# Designing a minibinder against a PTS fructose IIA component

How does a binder grip a helix whose side chains are often too small to hold? The site on the PTS system fructose IIA component from Candidatus Accumulibacter poses this problem: alanine, serine and glycine lie between leucines, with charged residues at the edges. All structures and binding effects described here are computed, and none has been measured.

Target sequence: MCLPTTLCRRASVSPLARPGVLLIAHAPLAQAFVCVAEHVLGRVDRPLAALDLAADDSREHALLAAQSLAAGMGCGDLLILVDIHGGPSPCVVAQRLCEIWGPRARLVGGLNVAMLLTALECSDGEVGRLAEEVAEAARIGVCNGGLS

Starting binder: PSPREQAREIAKAALESDDLEEAAEAAEEVMDLLEEFVEDPNTYEDFKEVFELAVEKGEPRDYKDFFKGVVLYAR

Here is the predicted structure of the unmutated complex.
């Protein structure tokens, strides 16, 4: 189930150019999304990690954990997907990670299944374009009574 | 065993312990091994930064977070 994003990109392909995907969310949502992706896709070949934040996790600990998972993916660029955009702790931690990684990282909020599946299947190696594609997929995946 | 396999096994074993001295020693061994097999300099520097933060905070849970990243990478 690959979206046709390859038609819109200039190829800059190397094994190290594929962005890794880090989910940061209120526990236990991040790992639940990983499980859903594995069930739907069978095998996930893109670097993928999940960080679930509990209500009592300190912001400093959460950021260190996020940095370690990002390093562990060994990817050149990082796409961070958060459950809720704005003030909640997952987004704040993700924003801090983006500050550390600079242009190597992009953040998209409002995680849903369409967003994640697009992030994992899209072959675009440029993280900025990937972020745009997954944001668009997330919007399309929300349908108010239309598709039946 | 390769440096990658050694790092993975050291990190996995360290995740099972709450002893701070053991964690610090294991983390130093893992960093030496990472230097041997991590080819991407950005990835190595990312790990080095996390290692230095774990040392600065000096708590077993911070070391465990470092080891989780290593296990993921060396999988």

The 75-residue binder rests its helices 3 and 4 mainly on the target's E60–M73 helix, also reaching W101 and loop residues G74 and R104. All mutations are in the binder, and each trial modifies the running best, initially the starting design.

## Trial 1: L72T

Relative to the running best, L72T makes the predicted interaction much weaker. The helix 4 leucine covers target G72 and M73, whereas the variant has no reliable pose. Threonine is probably too short and polar to replace that nonpolar cover.

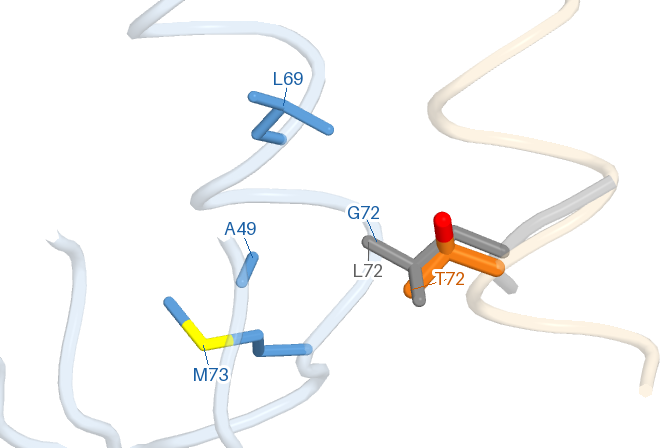
L72T near target A49, L69, G72 and M73, with the old side chain gray, the new one orange and the target blue. Throughout, dashed lines are the polar contacts of just the one model drawn; a bond that most other predictions lack is treated as absent in the text.

## Trial 2: N42Q

The complex bearing N42Q is predicted to be much tighter, and this becomes the running best. Both amides lie against target R104 from helix 3. Glutamine's extra methylene may fit the arginine better, but no new contact explains so large a gain.

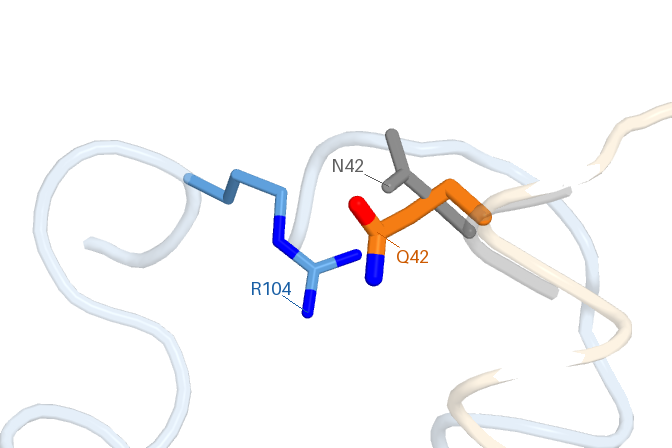
N42Q beside target R104.

## Trial 3: E49Q/R61K

The computed outcome of E49Q/R61K is positive for binding, and both are carried forward. Position 49, on helix 3, loses its charge and still only grazes target Q67 and I100. Position 61, on helix 4, stays positive and still leans on target H61. These contacts neither explain the gain nor assign it to one mutation.

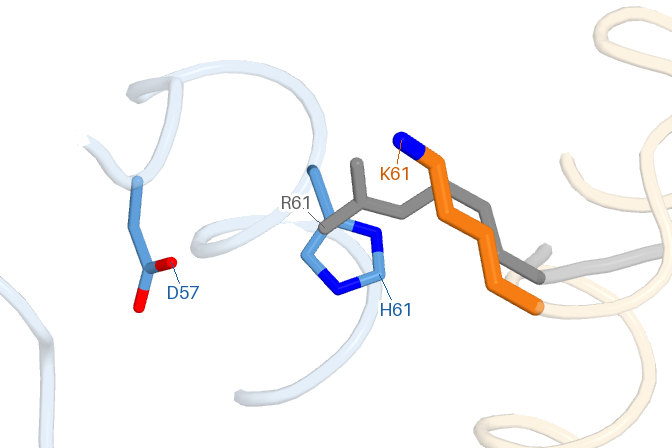
R61K with target D57 and H61.

## Trial 4: V50A/L53F

V50A/L53F brings a large predicted loss, with no dependable pose. On helix 3, V50 sits against target L64, Q67 and S68, and L53 against L64. Alanine could leave a gap and phenylalanine could crowd the surface, but their effects are not separated.

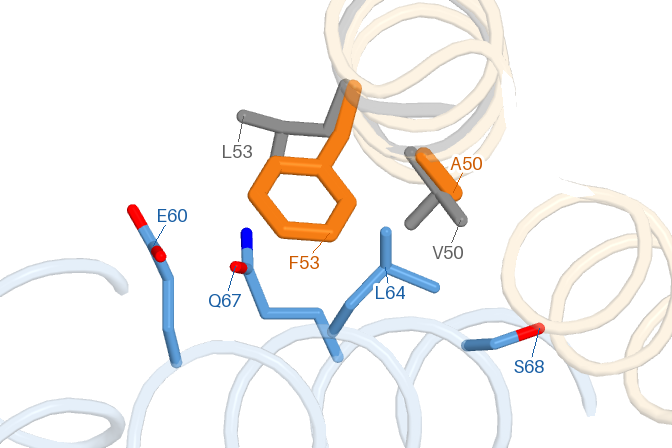
V50A/L53F laid onto the earlier pose, with target E60, L64, Q67 and S68.

## Trial 5: Y73F

The Y73F variant is predicted to keep its affinity, and the running best stands. Either ring on helix 4 lies over target G72 and G74, and the backbone-to-backbone hydrogen bond with G72 persists. The hydroxyl appears dispensable.

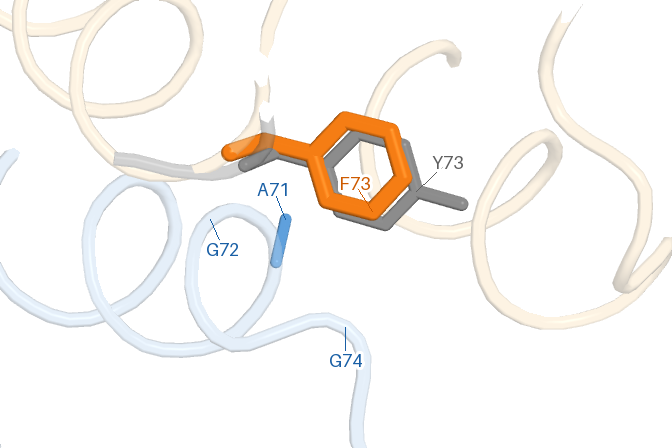
Y73F with target A71, G72 and G74.

## Trial 6: L53M

Checked in silico, L53M looks like a major downgrade. Leucine nestles against target L64, while methionine only brushes L64 and Q67. Both are hydrophobic, so leucine's compact, branched shape is the likely advantage.

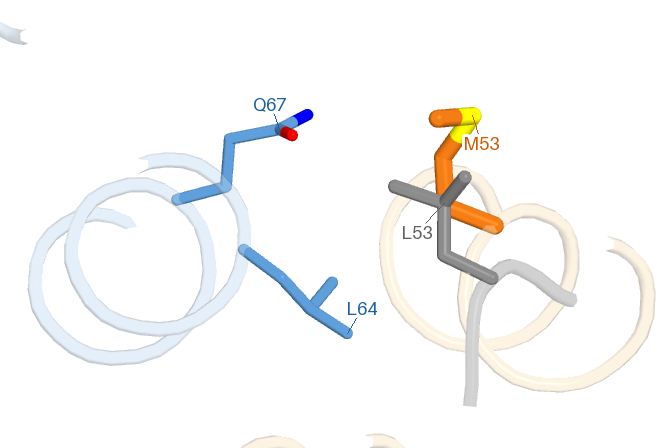
L53M near target L64 and Q67.

## Trial 7: D46W

Against the running best, D46W makes the modelled interaction much weaker. The helix 3 aspartate contacts target A71 and W101 and forms a salt bridge with R104. Tryptophan keeps only W101. Binder Q42, F47 and L72 also lose contact with target R104, G72 and L69, respectively, suggesting that added bulk compounds the lost charge.

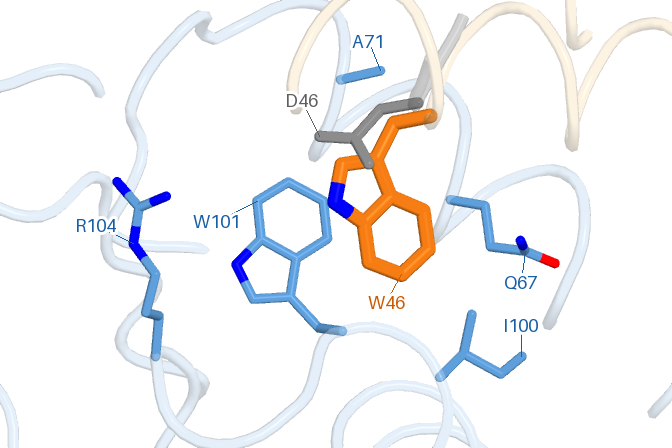
D46W among target Q67, A71, I100, W101 and R104.

## Trial 8: Q6R

With Q6R, the predicted complex is much looser. Neither side chain steadily touches the target from helix 1, yet binder V50 loses target L64 and binder D62 loses its hydrogen bond to target H61. The effect seems indirect, and its cause is unclear.

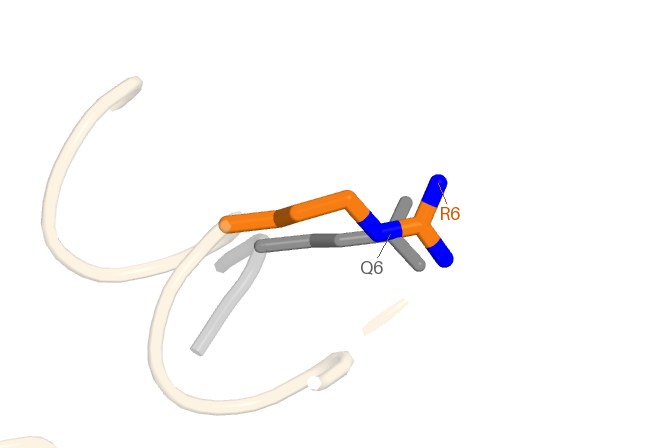
Q6R, with no target residue close enough to draw.

## Trial 9: F47Y/K61S

For F47Y/K61S, the computed outcome is strongly negative. The binder adopts a different pose: position 47, on helix 3, leaves target A71 and G72 for G87 and P88, while serine loses lysine's contact with target H61. An added hydroxyl on a nonpolar patch, the shorter reach at 61, or both could be responsible.

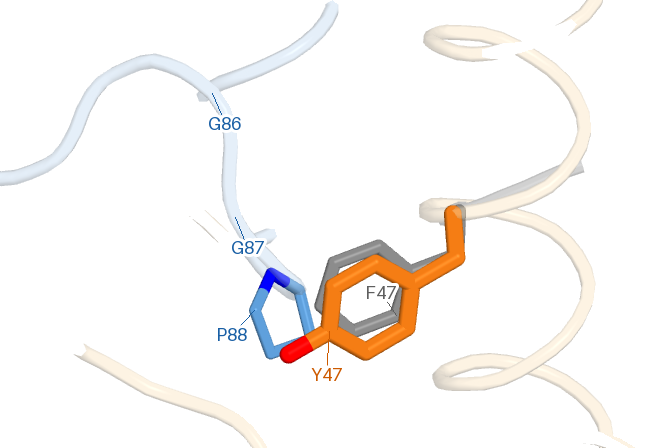
F47Y with target G86, G87 and P88, the old binder laid onto the new pose.

## Trial 10: V50H/D65S

V50H/D65S carries a steep predicted cost, and no convincing pose emerges. Histidine puts a larger, polar ring where valine meets target L64, Q67 and S68. On helix 4, serine replaces an aspartate that touches target A65 and bonds to S68 through its backbone. Poor fit at 50 is plausible but not isolated.

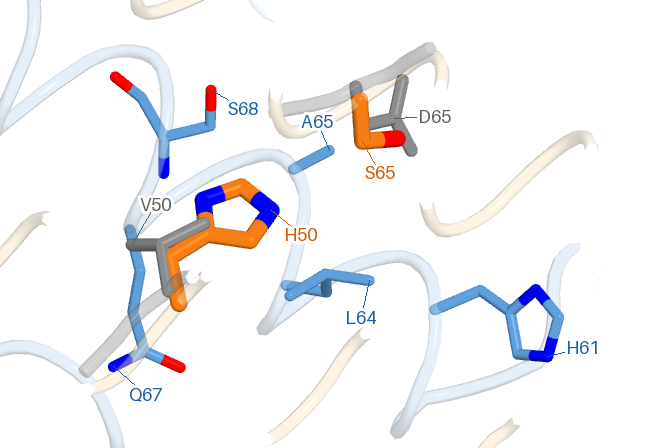
V50H/D65S with target H61, L64, A65, Q67 and S68.

## Trial 11: K12R/T43V/A54T/D65A

The K12R/T43V/A54T/D65A variant gains predicted affinity and becomes the running best. On helix 3, threonine 43 only skims target A71 and G74, whereas valine settles against G74. Binder A65 keeps the aspartate's contact with target A65 and its backbone bond to S68, without the charge. Position 12, on helix 1, still makes no steady contact, and 54, on helix 3, still grazes target L64. Less polar packing at 43 and 65 may help, though no mutation can be credited alone.

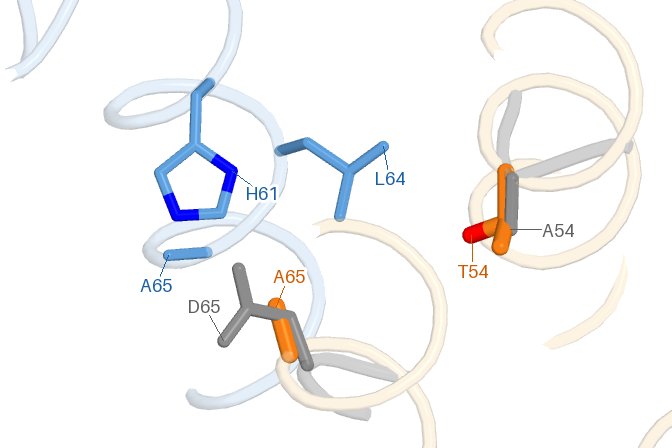
D65A and A54T near target H61, L64 and A65.

## Trial 12: F47W/D62L

In silico, F47W/D62L looks like a severe downgrade, lacking a credible pose. Tryptophan may be too large for phenylalanine's place over target A71 and G72. On helix 4, D62 touches target L64 and hydrogen-bonds to H61, a bond leucine's side chain cannot make. Either change could account for the loss.

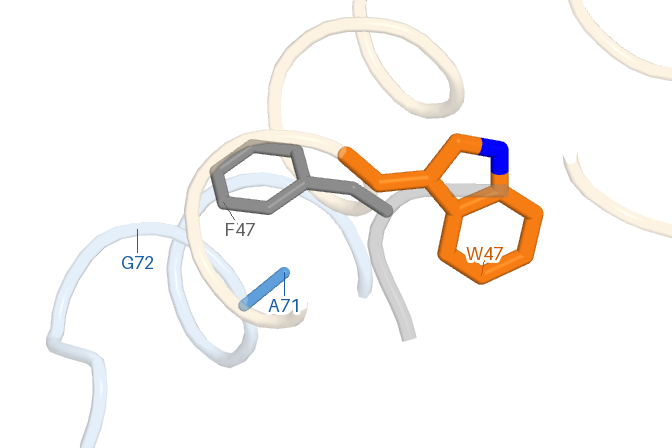
F47W laid onto the earlier pose, with target A71 and G72.

## Trial 13: V50Y/K57R/G69K/L72T

V50Y/K57R/G69K/L72T makes the predicted interaction far weaker, leaving no trustworthy pose. Tyrosine adds bulk by target Q67 and S68, and arginine replaces a helix 3 lysine lying on target E60 and L64. Lysine may crowd the spot where helix 4's G69 backbone bonds to target S68. L72T, already costly alone, removes the leucine covering target L69, G72 and M73, so the other mutations cannot be judged individually.

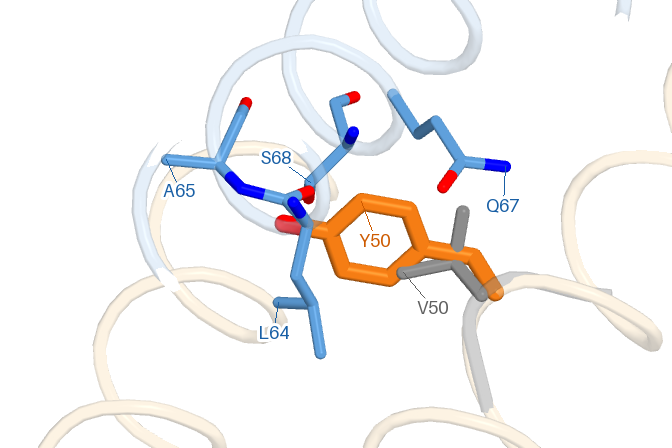
V50Y laid onto the earlier pose, with target L64, A65, Q67 and S68.

## Trial 14: K61L/Y73F

The modelled complex with K61L/Y73F is likely no different from the running best, which is retained. Leucine touches target H61 as lysine does, and phenylalanine preserves the contacts with target G72 and G74. Since Y73F alone is also neutral, position 61 seems not to need a charge.

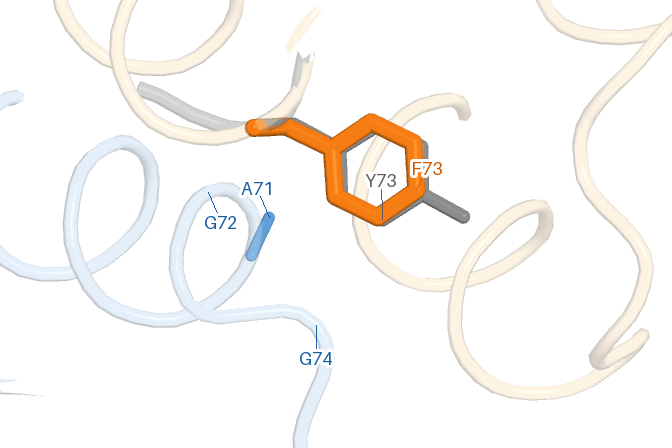
Y73F with target A71, G72 and G74.

## Trial 15: D46E

The computed outcome of D46E is flat for binding, so aspartate stays. Glutamate retains the contacts with target A71 and W101 and the R104 salt bridge. Set beside D46W, this suggests the site favors an acid and tolerates an extra methylene.

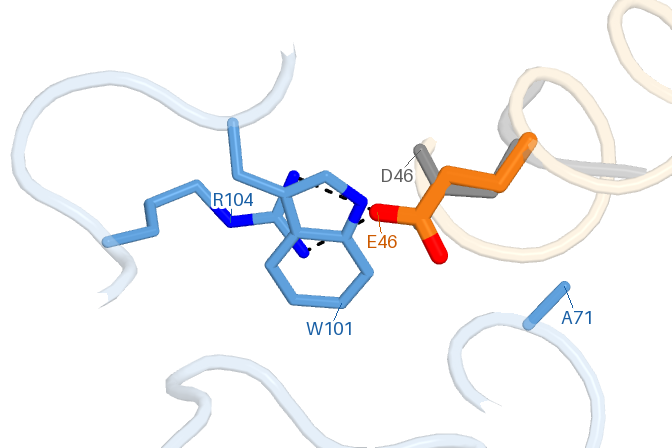
D46E with target A71, W101 and R104.

## Trial 16: V43W/L72Q

The V43W/L72Q variant loses predicted affinity. Tryptophan extends beyond target G74 to L16 and C75, hydrogen-bonding to the C75 backbone. Glutamine keeps target G72 and bonds to the L48 backbone, but gives up L69 and M73. Binder L53 and E59 gain contact with target L64 and H61, respectively, while binder A65, F66 and G69 all lose their backbone bonds to target S68. The new contacts apparently fail to repay those losses.

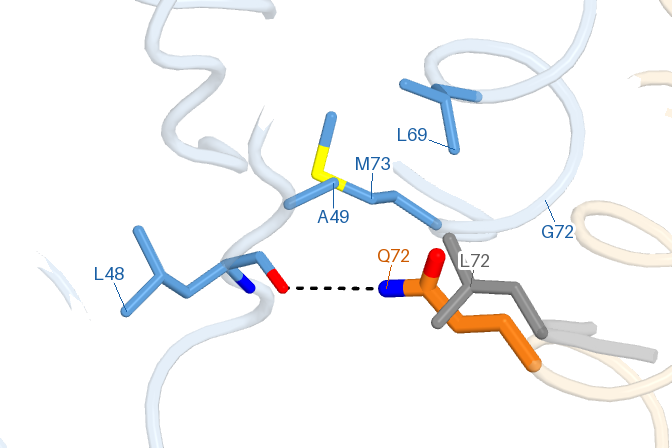
L72Q with target L48, A49, L69, G72 and M73.

## The resulting design

The overall best comes from trial 11 and carries K12R/N42Q/T43V/E49Q/A54T/R61K/D65A. Its modelled interface is confident, and its predicted binding is far better than the starting design's.

Final binder: PSPREQAREIARAALESDDLEEAAEAAEEVMDLLEEFVEDPQVYEDFKQVFELTVEKGEPKDYKAFFKGVVLYAR

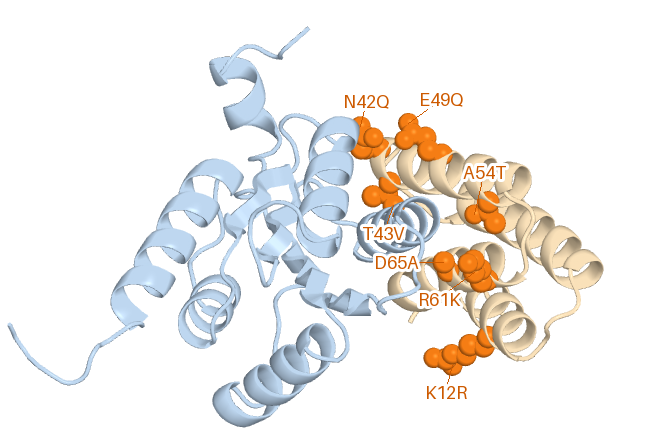
The final complex, with the target pale blue, the binder pale orange and side chains that differ from the start as orange spheres.

## What this target wants

The predictions favor closely fitted nonpolar side chains along the target helix: binder L53 near target L64, and binder L72 over target L69, G72 and M73. Binder V50 and F47 also look worth keeping, although they change only alongside other mutations. Tyrosine and phenylalanine serve equally at binder 73. The backbone of binder A65, F66 and G69 holds target S68, an approach that small residues at 65 and 69 probably assist.

At the R104 edge of the target, the predictions favor glutamine at binder 42 and an acid at 46, with V43 against target G74. At the other end, binder K57 meets target E60 and L64, binder D62 bonds to target H61, and lysine or leucine suits binder 61.

They disfavor tryptophan at binder 46, methionine at 53, short or polar replacements at 72, and arginine at 6, despite its lack of steady target contact. Extra bulk at 47 or 50 appears only in variants predicted to bind much more weakly, so it also warrants caution.